Engineer: This site mixes oily side chains with exposed charges of both signs, so a binder must cover the former without stranding the latter. The target is the transcriptional regulator MraZ from Planctomycetia, possibly just one domain of it.

Target sequence: MLFLGKSEHTIDEKLRLSIPARYRLAGPSAEEPAPPMTWVGIALEGGPLRLYREEDFAKLSERYQDGLLQSADVARAELDLYSSAELLRMDGGGRVTLSRDMMDTAGLGRAVVVAGAKSRLEVWDKARWDAEEQSRRGRVRELITRPEGLGRG

Starting minibinder: SPPFPPSRGAVELAKEVIRAIREFGRRIEADPGDREAREALAQAIPFLELLRDLFGAEAVREAARQL

Computed backbone of the complex, before any changes:
Amino acid sequence: MLFLGKSEHTIDEKLRLSIPARYRLAGPSAEEPAPPMTWVGIALEGGPLRLYREEDFAKLSERYQDGLLQSADVARAELDLYSSAELLRMDGGGRVTLSRDMMDTAGLGRAVVVAGAKSRLEVWDKARWDAEEQSRRGRVRELITRPEGLGRG
Amino acid sequence: SPPFPPSRGAVELAKEVIRAIREFGRRIEADPGDREAREALAQAIPFLELLRDLFGAEAVREAARQL
């Protein structure tokens, strides 16, 4: 599934995040409800929180063969990856419930940006998202307004 | 390109796998008959590809650069 665009959301006091409706599956007909969606949420230090549809994550993981022979480094990385992942079942209102640990690890406050990243969704802390946008905008403005940047060869 | 650098956690995961891949590569170079190293490498490469697909090529490139 192709995920595009971004939108601002608020995580509620029960740690629920609304998945934007444009990213949800439609039902088989107008009279039948959409099938439930399950997401795999992956939170690593420095964020963002990454959301994959369960089916897409399973496909990616099937390419990786569980090994009886691993180095300690690969075994550590495997544990760190999968212990950082949680199944997030979407409820009837289109929300997933995050864990406190997942929010803390990904650096999420209640105000977030949900962005499509082609094959996944990314959930960014809003203040962090805005600060990066301001920094990028400030760099462009500084480059344009500095005489040395414009008038020197 | 993404507006932010790759996450520190993703870079650290990739570094662990790249270290392993380089170690197994050295063992196979020294002994092409090292079946254990060849089997481990065959597992490690798809896992690094998984990390790339989950966290982006930039995380893997940054991990390689730091090593």

Analyst: All structures and outcomes here are computed, with no experimental confirmation. The binder meets the site with an N-terminal loop and two helices. Each step makes swaps in the parent, the best design so far.

Engineer: First come Ser7Ala and Phe24Asn. Loop residue Ser7 grazes the target from Leu44 to Gly47 and at Arg50; Phe24, in helix 1, rests on target Ser71. Is the effect on affinity positive, negative or null?

Analyst: Null, as predicted, so the parent stays. Ala7 keeps most of those light contacts, and Asn24 only brushes Ser71. Neither the hydroxyl nor the ring seems essential.

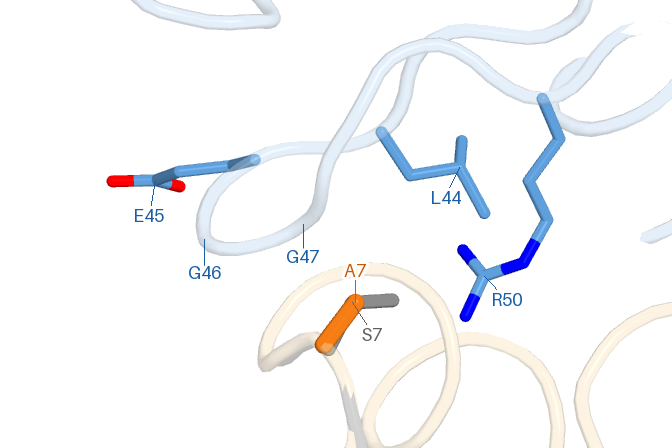
Ser7Ala beside target Leu44 to Gly47 and Arg50, with the old side chain gray, the new one orange and target residues blue. These views use one predicted model apiece and draw its polar contacts as dashes; only those that persist from model to model count as bonds in the text.

Engineer: Glu39, in helix 2, has no lasting target contact. Suppose I say Glu39Arg would impair recognition. True?

Analyst: Not true; predicted recognition stays steady, and the parent stands. Arg39 finds no stable partner either. Binder Glu16 gains a salt bridge to target Arg76, without evident benefit.

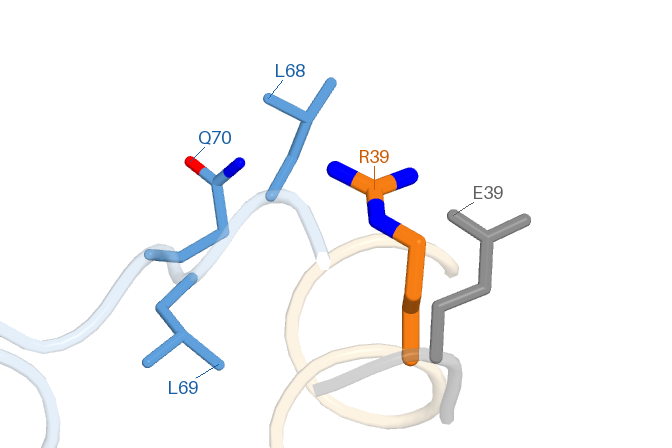
Glu39Arg with target Leu68, Leu69 and Gln70.

Engineer: Does Glu39Pro, at that same unengaged position, retain, exceed or fall short of the parent's binding?

Analyst: It retains it in the prediction and is not kept. Pro39 also makes no steady contact. Proline can disrupt a helix, so this position appears permissive.

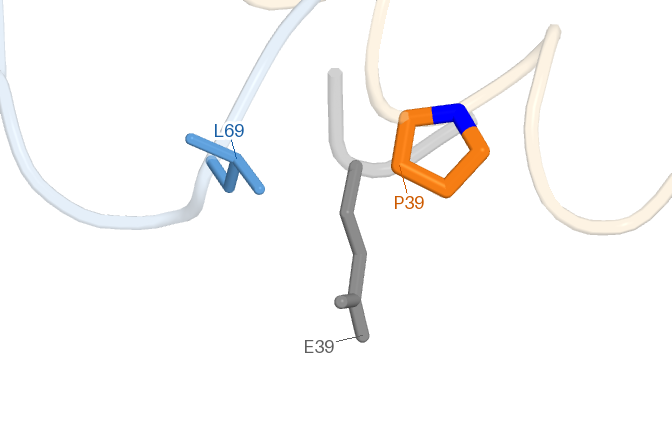
Glu39Pro with target Leu69.

Engineer: Glu12, in helix 1, has no consistent partner on the target. What sign do you expect for the effect of Glu12Arg on affinity?

Analyst: Positive in the prediction, making this the new parent. Arg12 forms salt bridges with target Glu45 and Asp80, while binder Arg8 gives up its bridge to Glu45. A long, positive side chain probably suits this acidic patch, which would tend to repel glutamate.

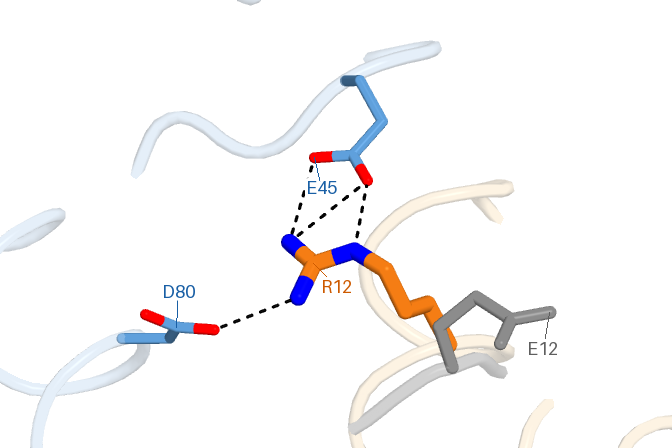
Glu12Arg with target Glu45 and Asp80.

Engineer: Loop residue Pro5 lies against target Glu132. Would Pro5Val impair recognition?

Analyst: No, modelled recognition holds steady, and we keep the parent. Val5 just skims target Arg128 and Glu132, suggesting that the proline's packing contributes little.

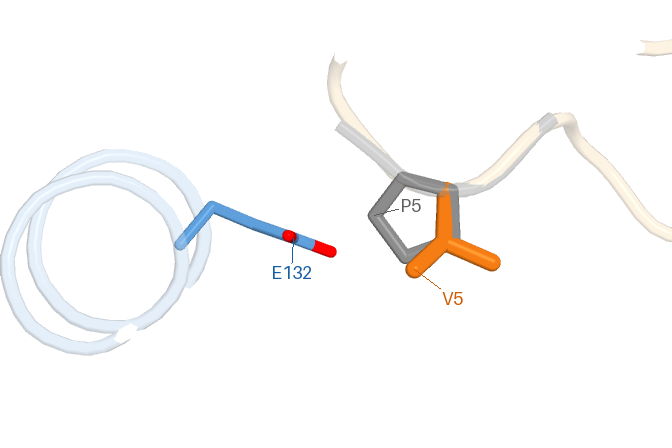
Pro5Val with target Glu132.

Engineer: Take Ser7Asp with Glu39Gln. In this parent, Ser7 hydrogen-bonds to the backbone of target Glu45, and Glu39 grazes target Leu69. How does binding compare?

Analyst: It is predicted to exceed the parent's, so both swaps carry forward. Asp7 packs against target Gly47 and forms a salt bridge with target Arg50, while Gln39 settles on Leu69. Binder Arg8 gains a backbone hydrogen bond to Glu45, binder Pro46 meets target Tyr64, and binder Asp53 loses its bridge to target Arg63. The new charge pair may help, as may a neutral amide beside leucine, but neither swap is tested alone.

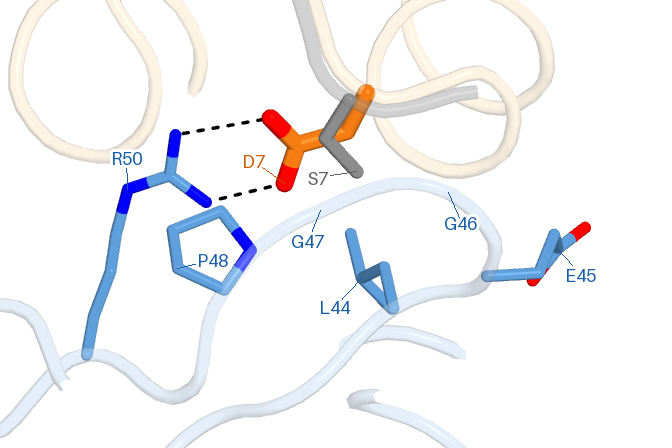
Ser7Asp beside the target's Leu44 to Pro48 loop and Arg50.

Engineer: Glu49, in helix 2, leans on target Tyr64. Is Glu49Leu positive, negative or null for affinity?

Analyst: The computed effect is null, leaving the parent in place. Leu49 has no steady contact, and binder Asp53 regains its bridge to target Arg63. The Glu49 contact looks dispensable.

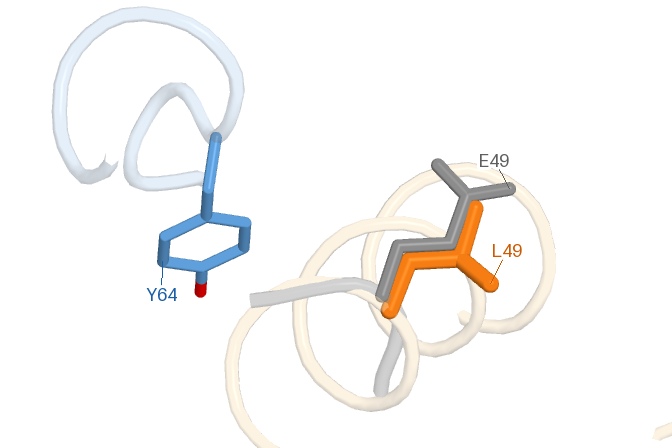
Glu49Leu with target Tyr64.

Engineer: Now Pro3Asp with Ala40Lys. Loop residue Pro3 brushes target Arg136 and Arg139, and Ala40, in helix 2, brushes target Leu69. The pair would impair recognition: true?

Analyst: Not true; recognition is predicted to stay level, and neither is adopted. Asp3 lies against Arg136, and Lys40 reaches across target Leu69 and Ser71. These contacts may be too exposed to add much.

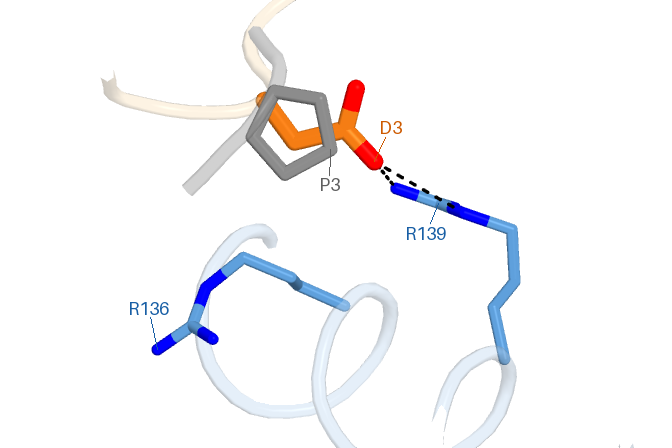
Pro3Asp with target Arg136 and Arg139.

Engineer: And Pro3Asp alone, replacing that light touch on the arginines? Does it match, beat or trail the parent?

Analyst: It matches the parent's predicted binding and is set aside. Asp3 now forms a salt bridge with target Arg136. Near a flexible chain end, such a pair may barely repay the cost of ordering the loop and displacing water.

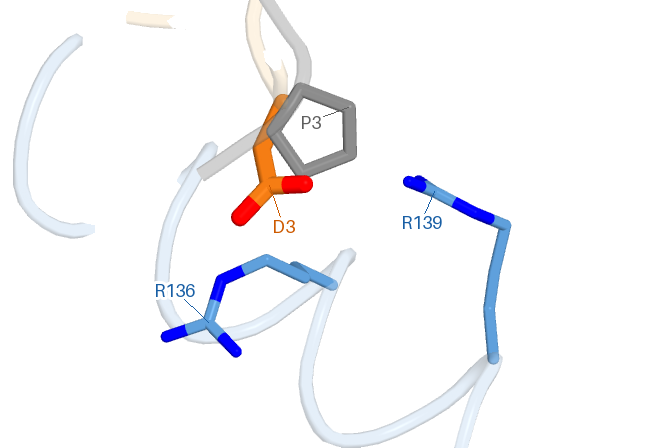
Pro3Asp on its own, with target Arg136 and Arg139.

Engineer: Combine Pro3Asp with Gln43Tyr. Pro3 skims those arginines; Gln43, in helix 2, packs on target Gly67 and Leu69 and hydrogen-bonds to the backbone of Leu69 and Gln70. Which way does affinity move?

Analyst: Neither way in the prediction, so the parent remains. Asp3 only grazes target Glu132 and the arginines. Tyr43 lies along target Gln65, Asp66 and Gly67, and binder Asp53 bridges to target Arg63. Ring packing may offset the lost hydrogen bonds.

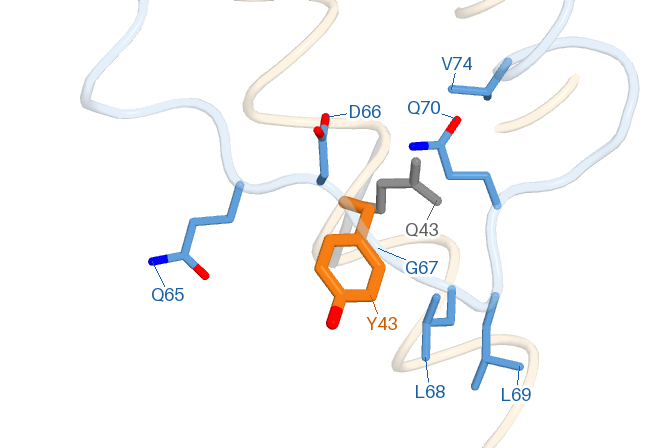
Gln43Tyr with target Gln65 to Gln70 and Val74.

Engineer: Pair Gln43Tyr with Glu49Leu, replacing the residues that hold the target's Gly67 to Gln70 loop and touch its Tyr64. Would recognition suffer?

Analyst: No, it is expected to hold, and the parent is unchanged. Tyr43 now contacts target Gly67, Gln70, Val74 and Glu78, with a hydrogen bond to Glu78. Leu49 rests on Tyr64. The tyrosine's differing placements suggest that it has no single snug pocket.

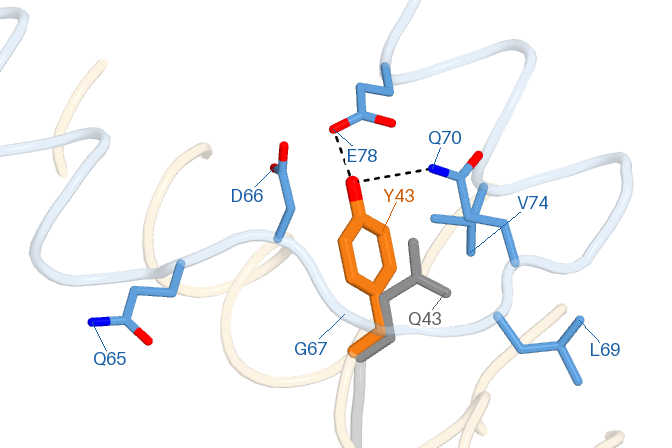
Gln43Tyr with target Gly67, Gln70, Val74 and Glu78.

Engineer: Val17, in helix 1, lightly touches target Ala77. Does Val17Lys retain, exceed or fall short of the parent's binding?

Analyst: It falls short in the prediction and is dropped. Lys17 packs on Ala77 and hydrogen-bonds to the backbone of target Val74. Binder Leu54 gains target Ile42 and the Asp53 bridge returns, but binder Phe24 leaves target Ser71. Placing a charge against this nonpolar surface probably costs more than the new contacts repay.

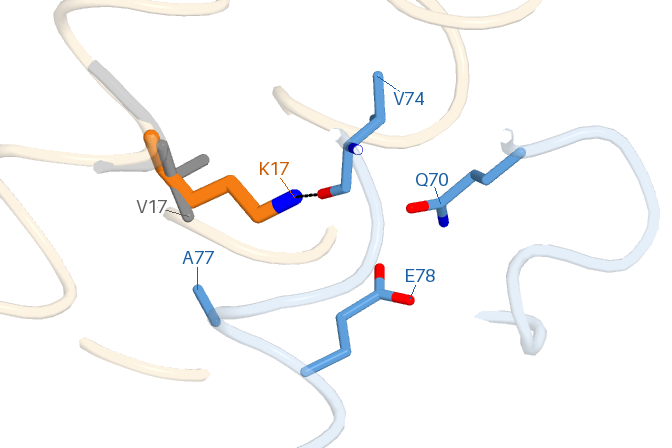
Val17Lys with target Gln70, Val74, Ala77 and Glu78.

Engineer: Consider Pro46Leu with Leu50Trp, in helix 2. Both original residues pack on target Tyr64, and Leu50 also meets target Leu60. Positive, negative or null?

Analyst: Negative for predicted affinity, so the parent stays. Leu46 keeps Tyr64. Trp50 spreads over target Phe57, Leu60, Ser61 and Tyr64 and hydrogen-bonds to target Tyr82, while binder Phe47 gains target Val74. The added contacts don't explain the decline. The indole may be too bulky, or the proline's shape may matter.

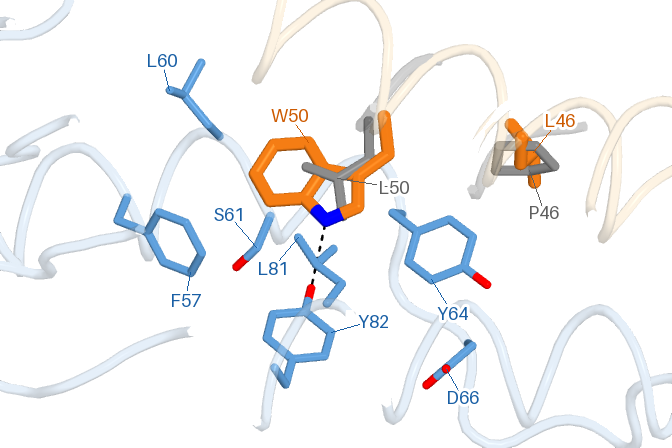
Leu50Trp and Pro46Leu with target Phe57, Leu60, Ser61, Tyr64 and Tyr82.

Engineer: Phe47, in helix 2, covers target Ala77, Glu78 and Leu81. Is it true that Phe47Met would impair recognition?

Analyst: Not true; computed recognition is about the same, and Phe47 stays. Met47 contacts target Tyr64 and Glu78, binder Leu50 and Leu51 take up packing on Leu81, and the Asp53 bridge reappears. Neighboring leucines seem able to compensate for the ring.

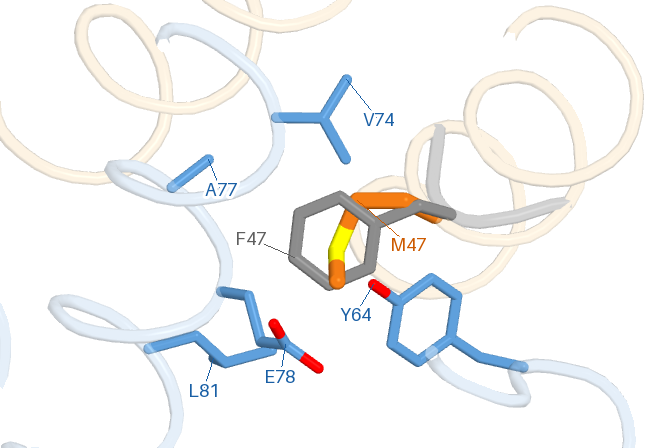
Phe47Met with target Tyr64, Ala77, Glu78 and Leu81.

Engineer: Try Leu13Ile with Arg52Lys. Leu13, in helix 1, sits on target Ala77, Asp80 and Leu81; Arg52, in helix 2, grazes target Tyr64. Where does binding land relative to the parent?

Analyst: Level with it in the prediction, so neither is kept. Ile13 trades Leu81 for target Leu44, and Lys52 has no lasting contact. Binder Asp53 gains target Leu60, while binder Leu50 loses Tyr64. Both swaps preserve side-chain character, which may explain the tolerance.

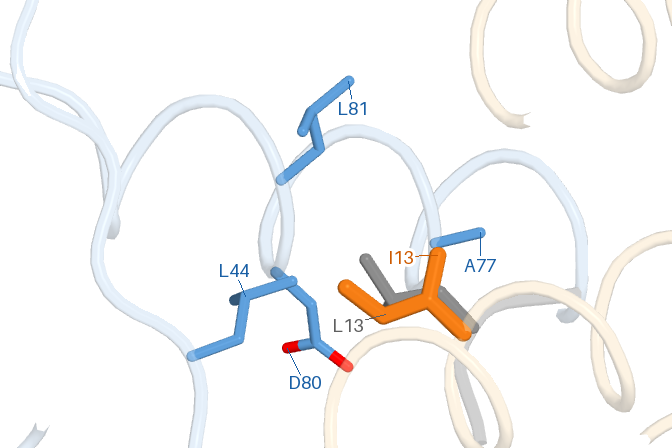
Leu13Ile with target Leu44, Ala77, Asp80 and Leu81.

Engineer: Next, Gly9Ser with Pro46Gly. Gly9, in helix 1, makes a backbone-to-backbone hydrogen bond with target Glu45, and Pro46 rests on target Tyr64. What is the effect on affinity?

Analyst: Negative, as modelled, and both are discarded. Ser9 packs on target Leu44 and still bonds to the Glu45 backbone, but Gly46 hardly reaches Tyr64. Binder Arg8 loses its backbone bond to Glu45, and binder Leu13 leaves target Leu81, although binder Asp7 and Asp53 gain target Gly46 and Leu60, respectively. Serine may crowd the target loop, or glycine may loosen helix 2; the pair cannot tell us which.

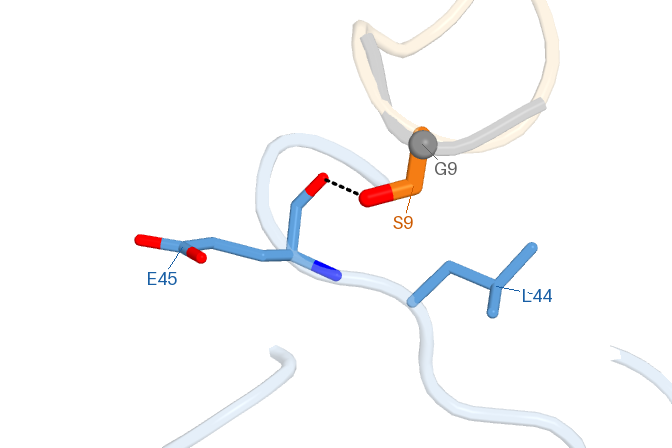
Gly9Ser with target Leu44 and Glu45.

Engineer: Which design comes out best?

Analyst: The one carrying Ser7Asp, Glu12Arg and Glu39Gln. It is predicted to bind better than the start, with a confidently modelled interface.

Its sequence is: SPPFPPDRGAVRLAKEVIRAIREFGRRIEADPGDREARQALAQAIPFLELLRDLFGAEAVREAARQL

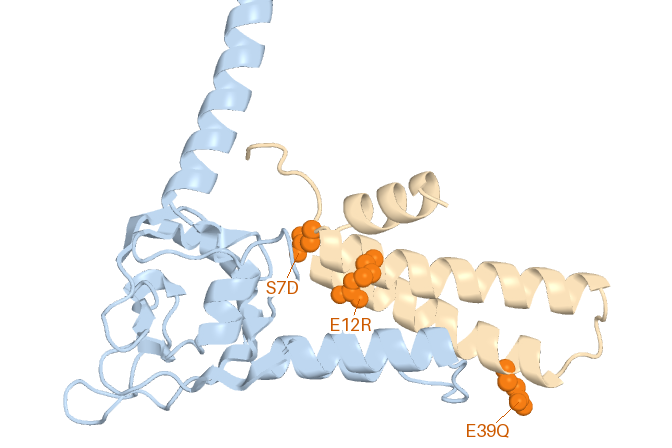
The whole final complex, with the target pale blue, the binder pale orange and side chains that differ from the start as orange spheres.

Engineer: So what does this target want from a binder?

Analyst: The predictions favor matched charges around a nonpolar center. The clearest preference is binder Arg12, spanning target Glu45 and Asp80. Binder Asp7 facing target Arg50 and Gln39 on target Leu69 are supported as a pair, while binder Arg8 and Gly9 hold the Glu45 backbone.

In the center, binder Leu13, Phe47, Leu50, Leu54 and Phe55 cover a surface including target Ile42, Leu44, Phe57, Leu60, Ala77 and Leu81. Similar hydrophobic residues are tolerated at binder positions 13 and 47. Binder Phe4 rests on target Trp124 and Trp129, though it goes untested, like Leu54 and Phe55.

The predictions argue against lysine at binder position 17 and against the Pro46Leu/Leu50Trp and Gly9Ser/Pro46Gly pairs. Both pairs remove the proline on target Tyr64, so keeping it is prudent, though its own contribution is unresolved. New contacts at binder positions 3, 40 and 43 bring no predicted gain, so favor a good chemical match over simply touching more of the target.